# A nanobody against a Brevibacillus lipoyl-binding domain

The site on this lipoyl-binding domain-containing protein from Brevibacillus posed a mixed chemical problem. Acidic side chains lay beside hydrophobic ones, among short strands and glycine-containing loops. A binder had to accommodate the charges, cover nonpolar surface and avoid burying backbone groups without a hydrogen-bond partner. All structures and outcomes described here came from computer prediction, not measurement, and real binding may differ.

Target sequence: MVLKDEIIARLAGTIQQISCQTGEYVQEGETLFVLVSQEGETIPVISRVSGKVGELEVELGEDVIAGMILTVVYME

Starting nanobody (VHH): QVQLQESGGGLVQAGGSLRLSCAASGNIGSKPAAGWYRQAPGKERELVAGIKRRKRTHYADSVKGRFTISRDNAKNTVYLQMNSLKPEDTAVYYCAVLYRGDEDSFRFTQYWGQGTQVTVSS

Residues are numbered sequentially along each chain, not by an antibody scheme. Every replacement was made in the nanobody, on the best design so far.

In the starting model, framework residues Y37 and L47 covered the target's I65 to M68 stretch, and R54 and R56 of CDR2 formed salt bridges with target E59. In CDR3, R100 paired with target D63 and hydrogen-bonded to target T14, while L98 and F108 supplied nonpolar contact.

## CDR3 and CDR1 around target Q38 and I65

The predicted binding call for the first candidate, Q110L in CDR3, was a gain. Glutamine had only grazed target A12, Q38 and I65, and leucine did the same, but the backbone of nearby F108 acquired a hydrogen bond to target Q38. A nonpolar side chain may have suited the neighboring alanine and isoleucine better than an amide, or helped the loop settle. Q110L was carried forward.

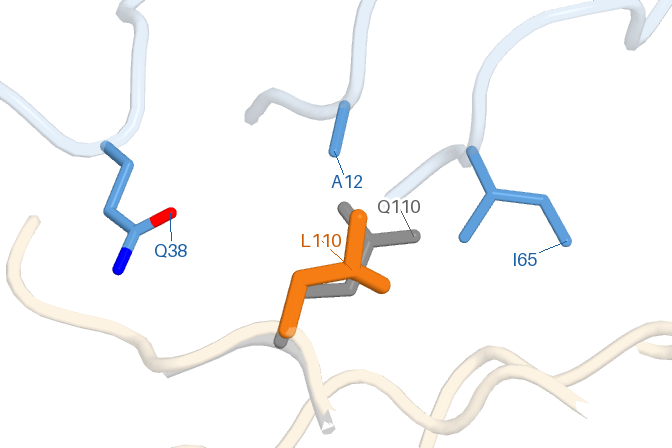
Q110L beside target A12, Q38 and I65, with the old side chain in gray, the new one in orange and target residues in blue. The close-ups each come from a single predicted structure, whose polar contacts are dashed; a bond that most other predictions lack is treated as absent in the text.

With R100K, F108P and T109H in place together in CDR3, modelled binding was weaker than for the best design so far. R100 had bonded to target T14 and D63, F108 had rested on target A12, G13, S37 and Q38, and T109 had brushed target Q38. The candidate could not be placed reliably, so its new contacts were unknown. Lysine offers fewer hydrogen-bond donors than arginine, and proline removes both the aromatic ring and the backbone NH, but no single replacement could be blamed.

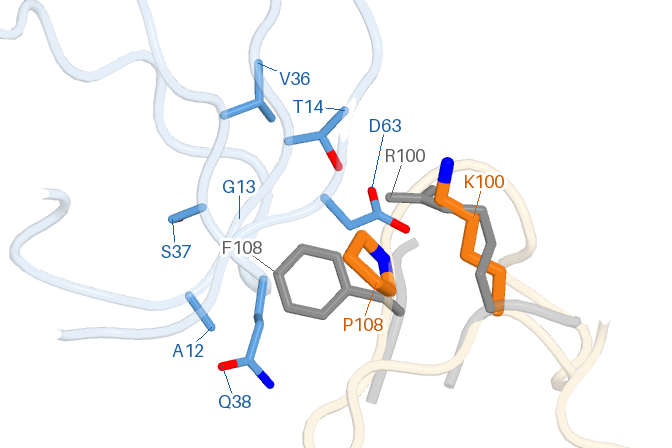
F108P and R100K, shown with target A12, G13, T14, V36, S37, Q38 and D63.

For G35E in CDR1, the computed verdict was strongly unfavorable. Glycine had made only faint contact with target I65, and the glutamate candidate yielded no dependable model of the complex. A plausible reading was that it put bulk and negative charge into a tight space facing hydrophobic residues. G35 was retained.

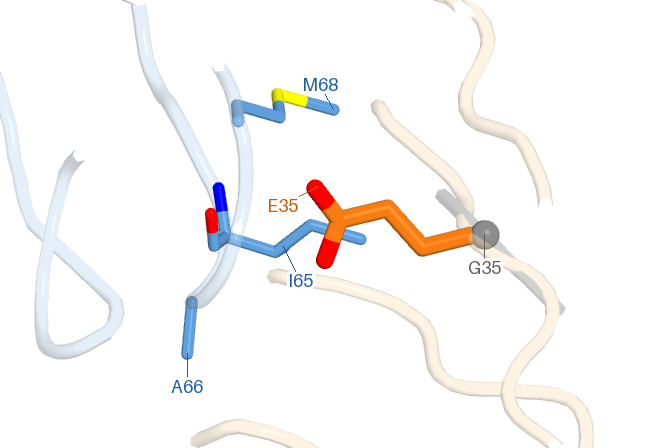
G35E laid onto the earlier design's pose, near target I65, A66 and M68.

L98I in CDR3 left predicted binding essentially unchanged. Isoleucine lay against target D63 and I65 just as leucine had, while the backbone hydrogen bond to target Q38 shifted from F108 to L110. The two isomers apparently covered this patch about equally well, and the candidate was not adopted.

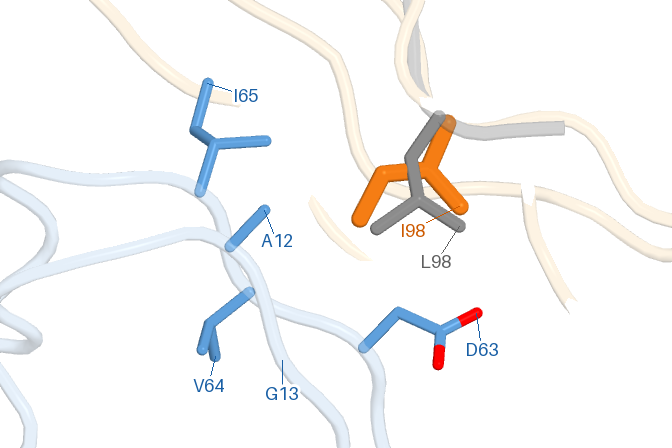
L98I among target A12, G13, D63, V64 and I65.

The computed call for F106Y, also in CDR3, was no real change. Both rings leaned on target V36, and the added hydroxyl found no evident partner. The contact probably depended on the ring that the two residues share. F106 stayed.

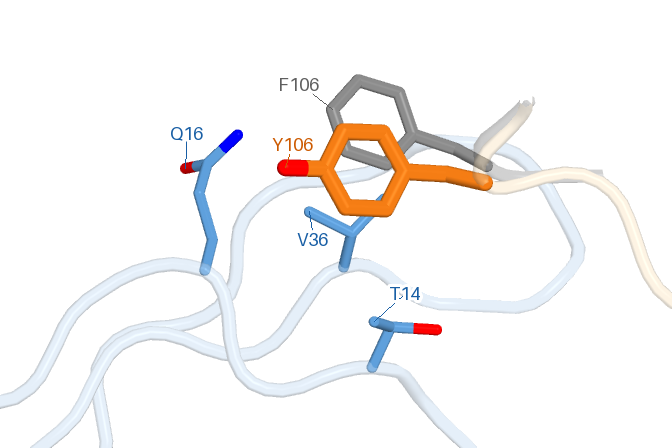
F106Y near target T14, Q16 and V36.

With F108N in place in CDR3, binding was expected to be weaker than for the best design so far. Phenylalanine had spread across target A12, G13, S37 and Q38, with its backbone bonded to the last of these. No trustworthy arrangement emerged for asparagine. Small residues such as alanine and glycine leave a surface that a flat ring can approach closely, and a short polar amide was probably a poor substitute.

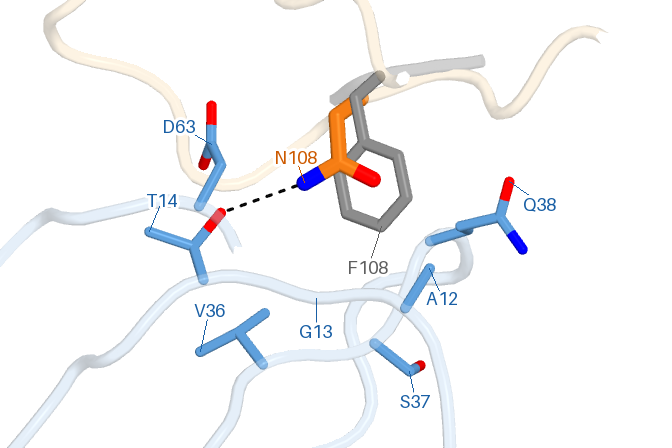
F108N with target A12, G13, T14, V36, S37, Q38 and D63.

## CDR2 at the target's G67 to I69 loop

For H58Q in CDR2, the predicted verdict was strongly favorable. Histidine had packed against target M68 and I69. Glutamine kept that packing and added hydrogen bonds to the backbone of target G67 and I69. Its flexible side chain ends in an amide that can both donate and accept, which plausibly let it reach groups that the rigid ring could not.

The rest of CDR2 adjusted as well. K52 bonded to the backbone of target I69, R53 bonded to the backbone of target G61, and R53's own backbone bonded to target E62. Packing of A33 on target D63 and of K52 on target E62 was lost. H58Q joined Q110L in the best design so far.

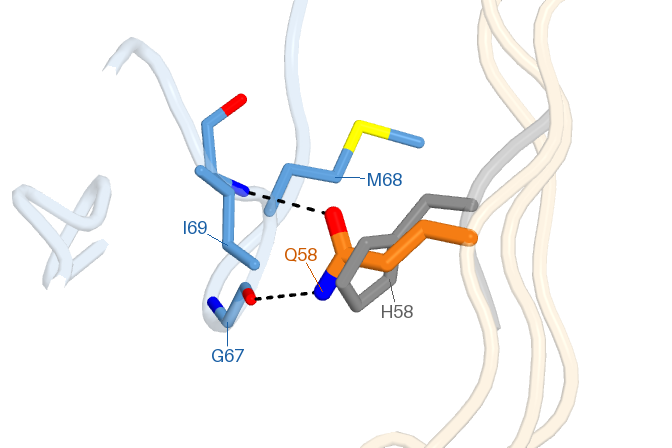
H58Q against target G67, M68 and I69.

## The margins near target Q38 and I65

T109H in CDR3, this time alone, left modelled binding about where it had been. Threonine and histidine each touched target Q38 only lightly, so the position seemed able to take a larger polar residue. This also suggested that the earlier triple replacement had suffered from its other changes. T109 was kept at this stage.

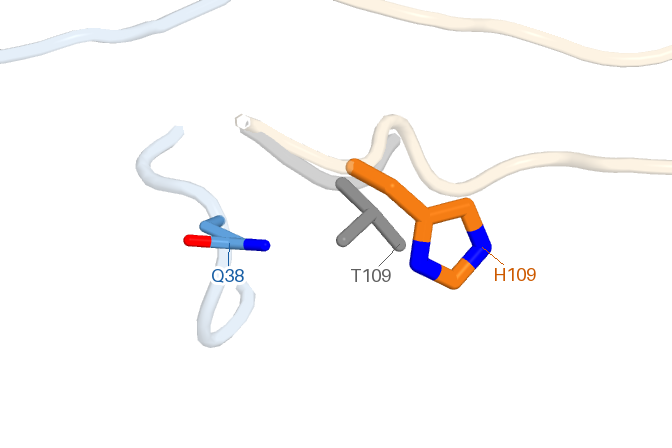
T109H beside target Q38.

The predicted call for A34V in CDR1 was no appreciable change. Valine, like alanine, only skimmed target I65 and M68, so its extra methyl groups added little to the interface. A salt bridge appeared between K52 and target E57 without a net benefit, and the replacement was set aside.

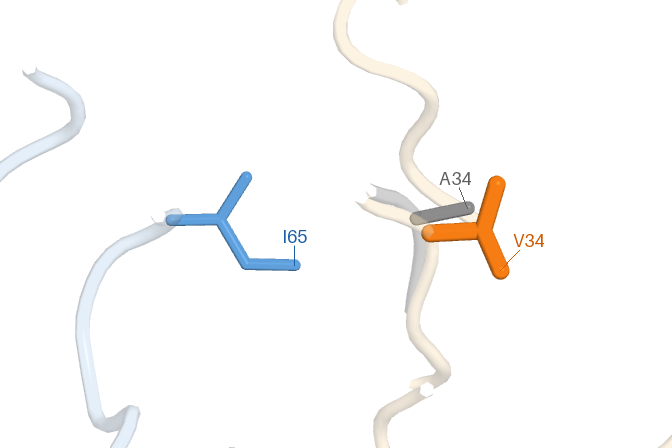
A34V near target I65.

With L110Y in place in CDR3, computed binding was far weaker than for the best design so far. Where leucine had made only glancing contacts, tyrosine pressed on target A12 and I65 and hydrogen-bonded to the backbone of target A66. A33 gained contact with target D63 and R56 with target E57, but L98 lost its packing on target I65. The large ring may have displaced L98 from that hydrophobic contact, at a cost the new interactions did not repay.

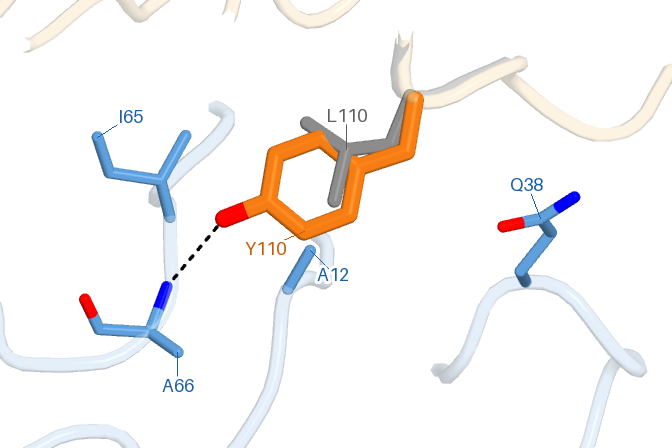
L110Y with target A12, Q38, I65 and A66.

For F108T in CDR3, the modelled verdict was unfavorable. The ring's broad contact with target A12, G13, S37 and Q38 gave way to slight touches on target T14, Q38 and D63. L98 traded target I65 for target A12, while A33 met target D63 and R56 met target E57. Like asparagine, threonine appeared too small to cover the phenylalanine's patch, and F108 remained.

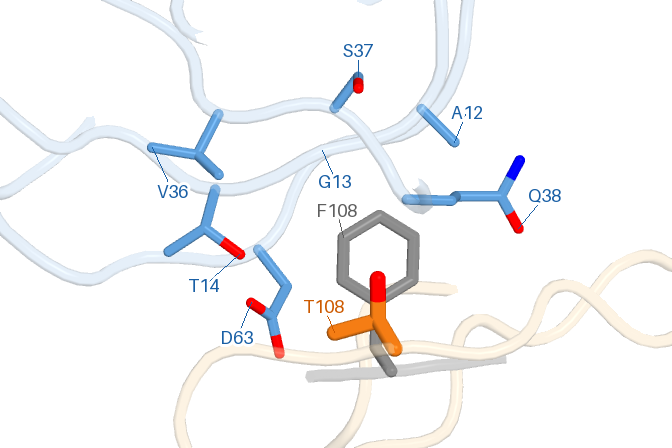
F108T with target A12, G13, T14, V36, S37, Q38 and D63.

## Across the face, from target E62 to Q38 and M68

K52Y in CDR2 greatly weakened predicted binding. Lysine had lain on target M68 and bonded to the backbone of target I69. Tyrosine preserved both interactions and extended onto target V58, E62 and V64, and A33 regained target D63. However, the hydrogen bonds from R53's backbone to target E62 and from Q58 to target G67 disappeared. The ring may have disturbed the fit of CDR2, and it also removed a positive charge from an acidic neighborhood.

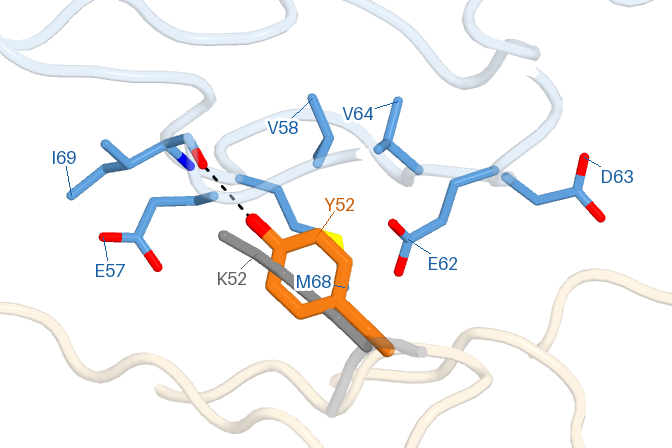
K52Y among target E57, V58, E62, D63, V64, M68 and I69.

The computed call for T109V in CDR3 was a large loss. Valine has nearly the shape of threonine and brushed target Q38 in the same way, so local contacts did not explain the result. Over in CDR2, R53's backbone bond to target E62 and Q58's bond to target G67 were again missing. Since histidine had been tolerated here, a polar group might have mattered to the loop's conformation, though that was only an inference.

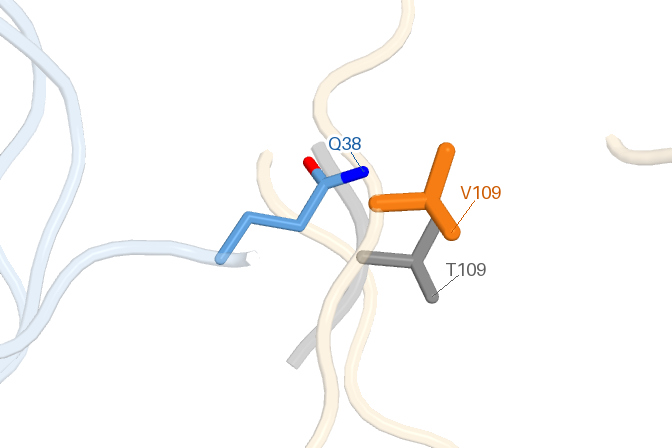
T109V beside target Q38.

With G35M in place in CDR1, binding was predicted to be much weaker than for the best design so far. Methionine packed on target I65, G67 and M68, where glycine had hardly made contact, and L110 and R56 gained packing on target I65 and E57, respectively. Meanwhile, Y37 lost its packing on target A66, and R53 lost its bond to target G61. With both a charged and a hydrophobic side chain faring badly, lack of room was the likeliest shared cause.

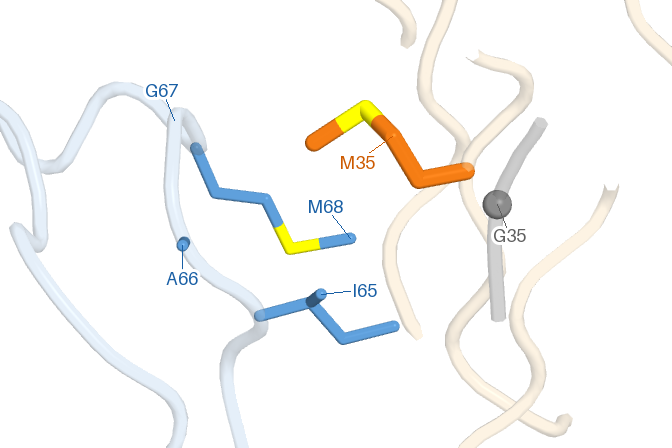
G35M against target I65, A66, G67 and M68.

## CDR1 and CDR3 near target A12 and V64

For P32T in CDR1 combined with L98I and T109H in CDR3, the predicted verdict was favorable. Neither proline nor threonine at position 32 contacted the target consistently, and position 109 still only grazed target Q38. I98 added target V64 to the packing on target D63 and I65, and A33 came to rest on target M68.

Replacing proline could have relaxed CDR1 and allowed closer nonpolar contact. L98I and T109H had each been neutral in earlier designs, but P32T was never tried alone, so the gain could be assigned only to the combination. All three were carried forward.

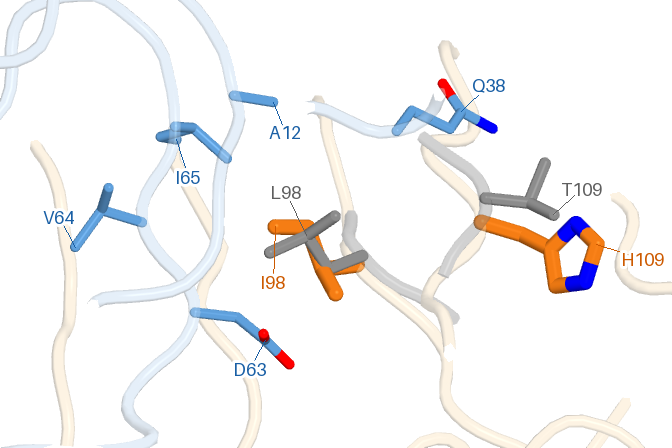
L98I and T109H with target A12, Q38, D63, V64 and I65.

F108Y in CDR3 weakened modelled binding. Tyrosine still packed on target G13, S37 and Q38, and it formed hydrogen bonds to the backbone of target G13 and Q38, plus one from its own backbone to Q38. It gave up phenylalanine's packing on target A12 and D63. Satisfying the hydroxyl may have drawn the ring away from its better placement, so F108 was retained.

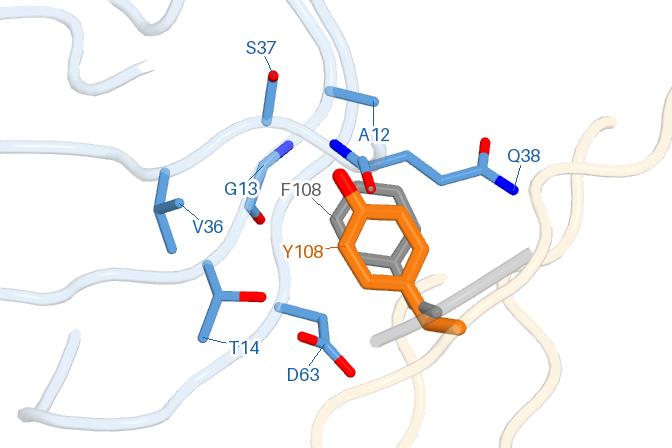
F108Y with target A12, G13, T14, V36, S37, Q38 and D63.

The predicted call for G29Y and A34V in CDR1 together with F108T in CDR3 was a large loss. Position 29 had no lasting target contact before or after, and position 34 stayed marginal to target I65 and M68. T108 again made only slight contact with target T14, Q38 and D63, while I98 picked up target A12 and G13, which the ring had covered. F108T had been harmful alone and probably contributed, but the share of each replacement was unresolved.

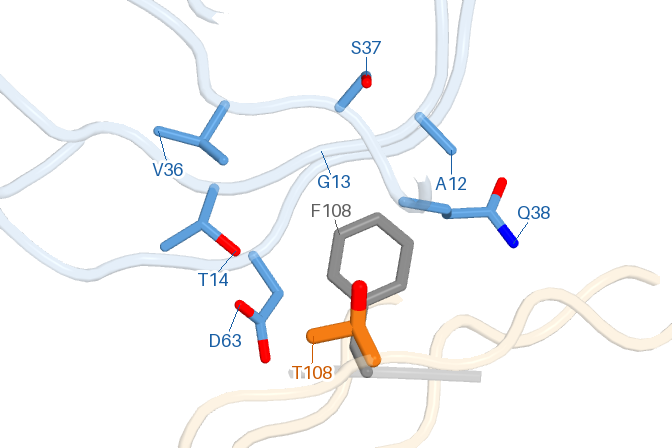
F108T with target A12, G13, T14, V36, S37, Q38 and D63.

## The complete interface

The best design overall carried P32T, H58Q, L98I, T109H and Q110L. It was predicted to bind far better than the starting nanobody, and its interface was modelled with confidence.

Final nanobody: QVQLQESGGGLVQAGGSLRLSCAASGNIGSKTAAGWYRQAPGKERELVAGIKRRKRTQYADSVKGRFTISRDNAKNTVYLQMNSLKPEDTAVYYCAVIYRGDEDSFRFHLYWGQGTQVTVSS

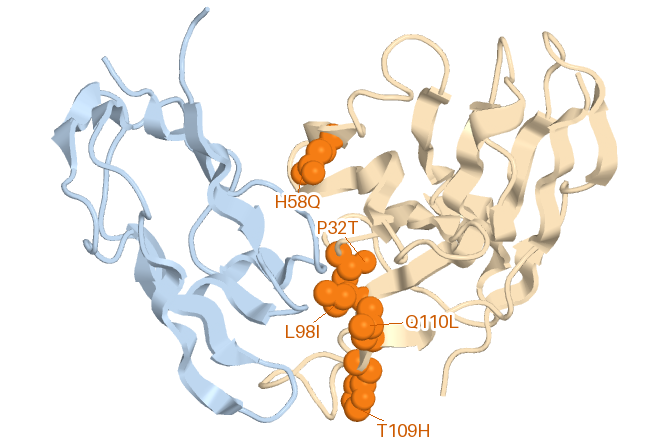
The whole final complex, with the target in pale blue, the nanobody in pale orange and side chains that differ from the start as orange spheres.

The predictions favored a nonpolar cover for the target's V64 to M68 stretch, supplied by A33, Y37, L47 and I98, with Y37 also bonding to the backbone of target A66. Phenylalanine at 108 suited the patch around target A12, G13, S37 and Q38 better than any alternative tried. The clearest gain came from glutamine at 58, whose amide reached the backbone of target G67 and I69, alongside a flexible lysine at 52. Arginines met the acidic residues, R53 and R54 at target E59 and R100 at target D63, although none was varied alone.

At the margins, the models favored glycine at 35, leucine at 110 and a polar residue at 109, where valine fared badly. They disfavored long side chains at 35, tyrosine at 52, 108 or 110, and small polar residues at 108. Extra contact was repeatedly a poor trade when it came at the expense of existing packing or the hydrogen bonds made by CDR2.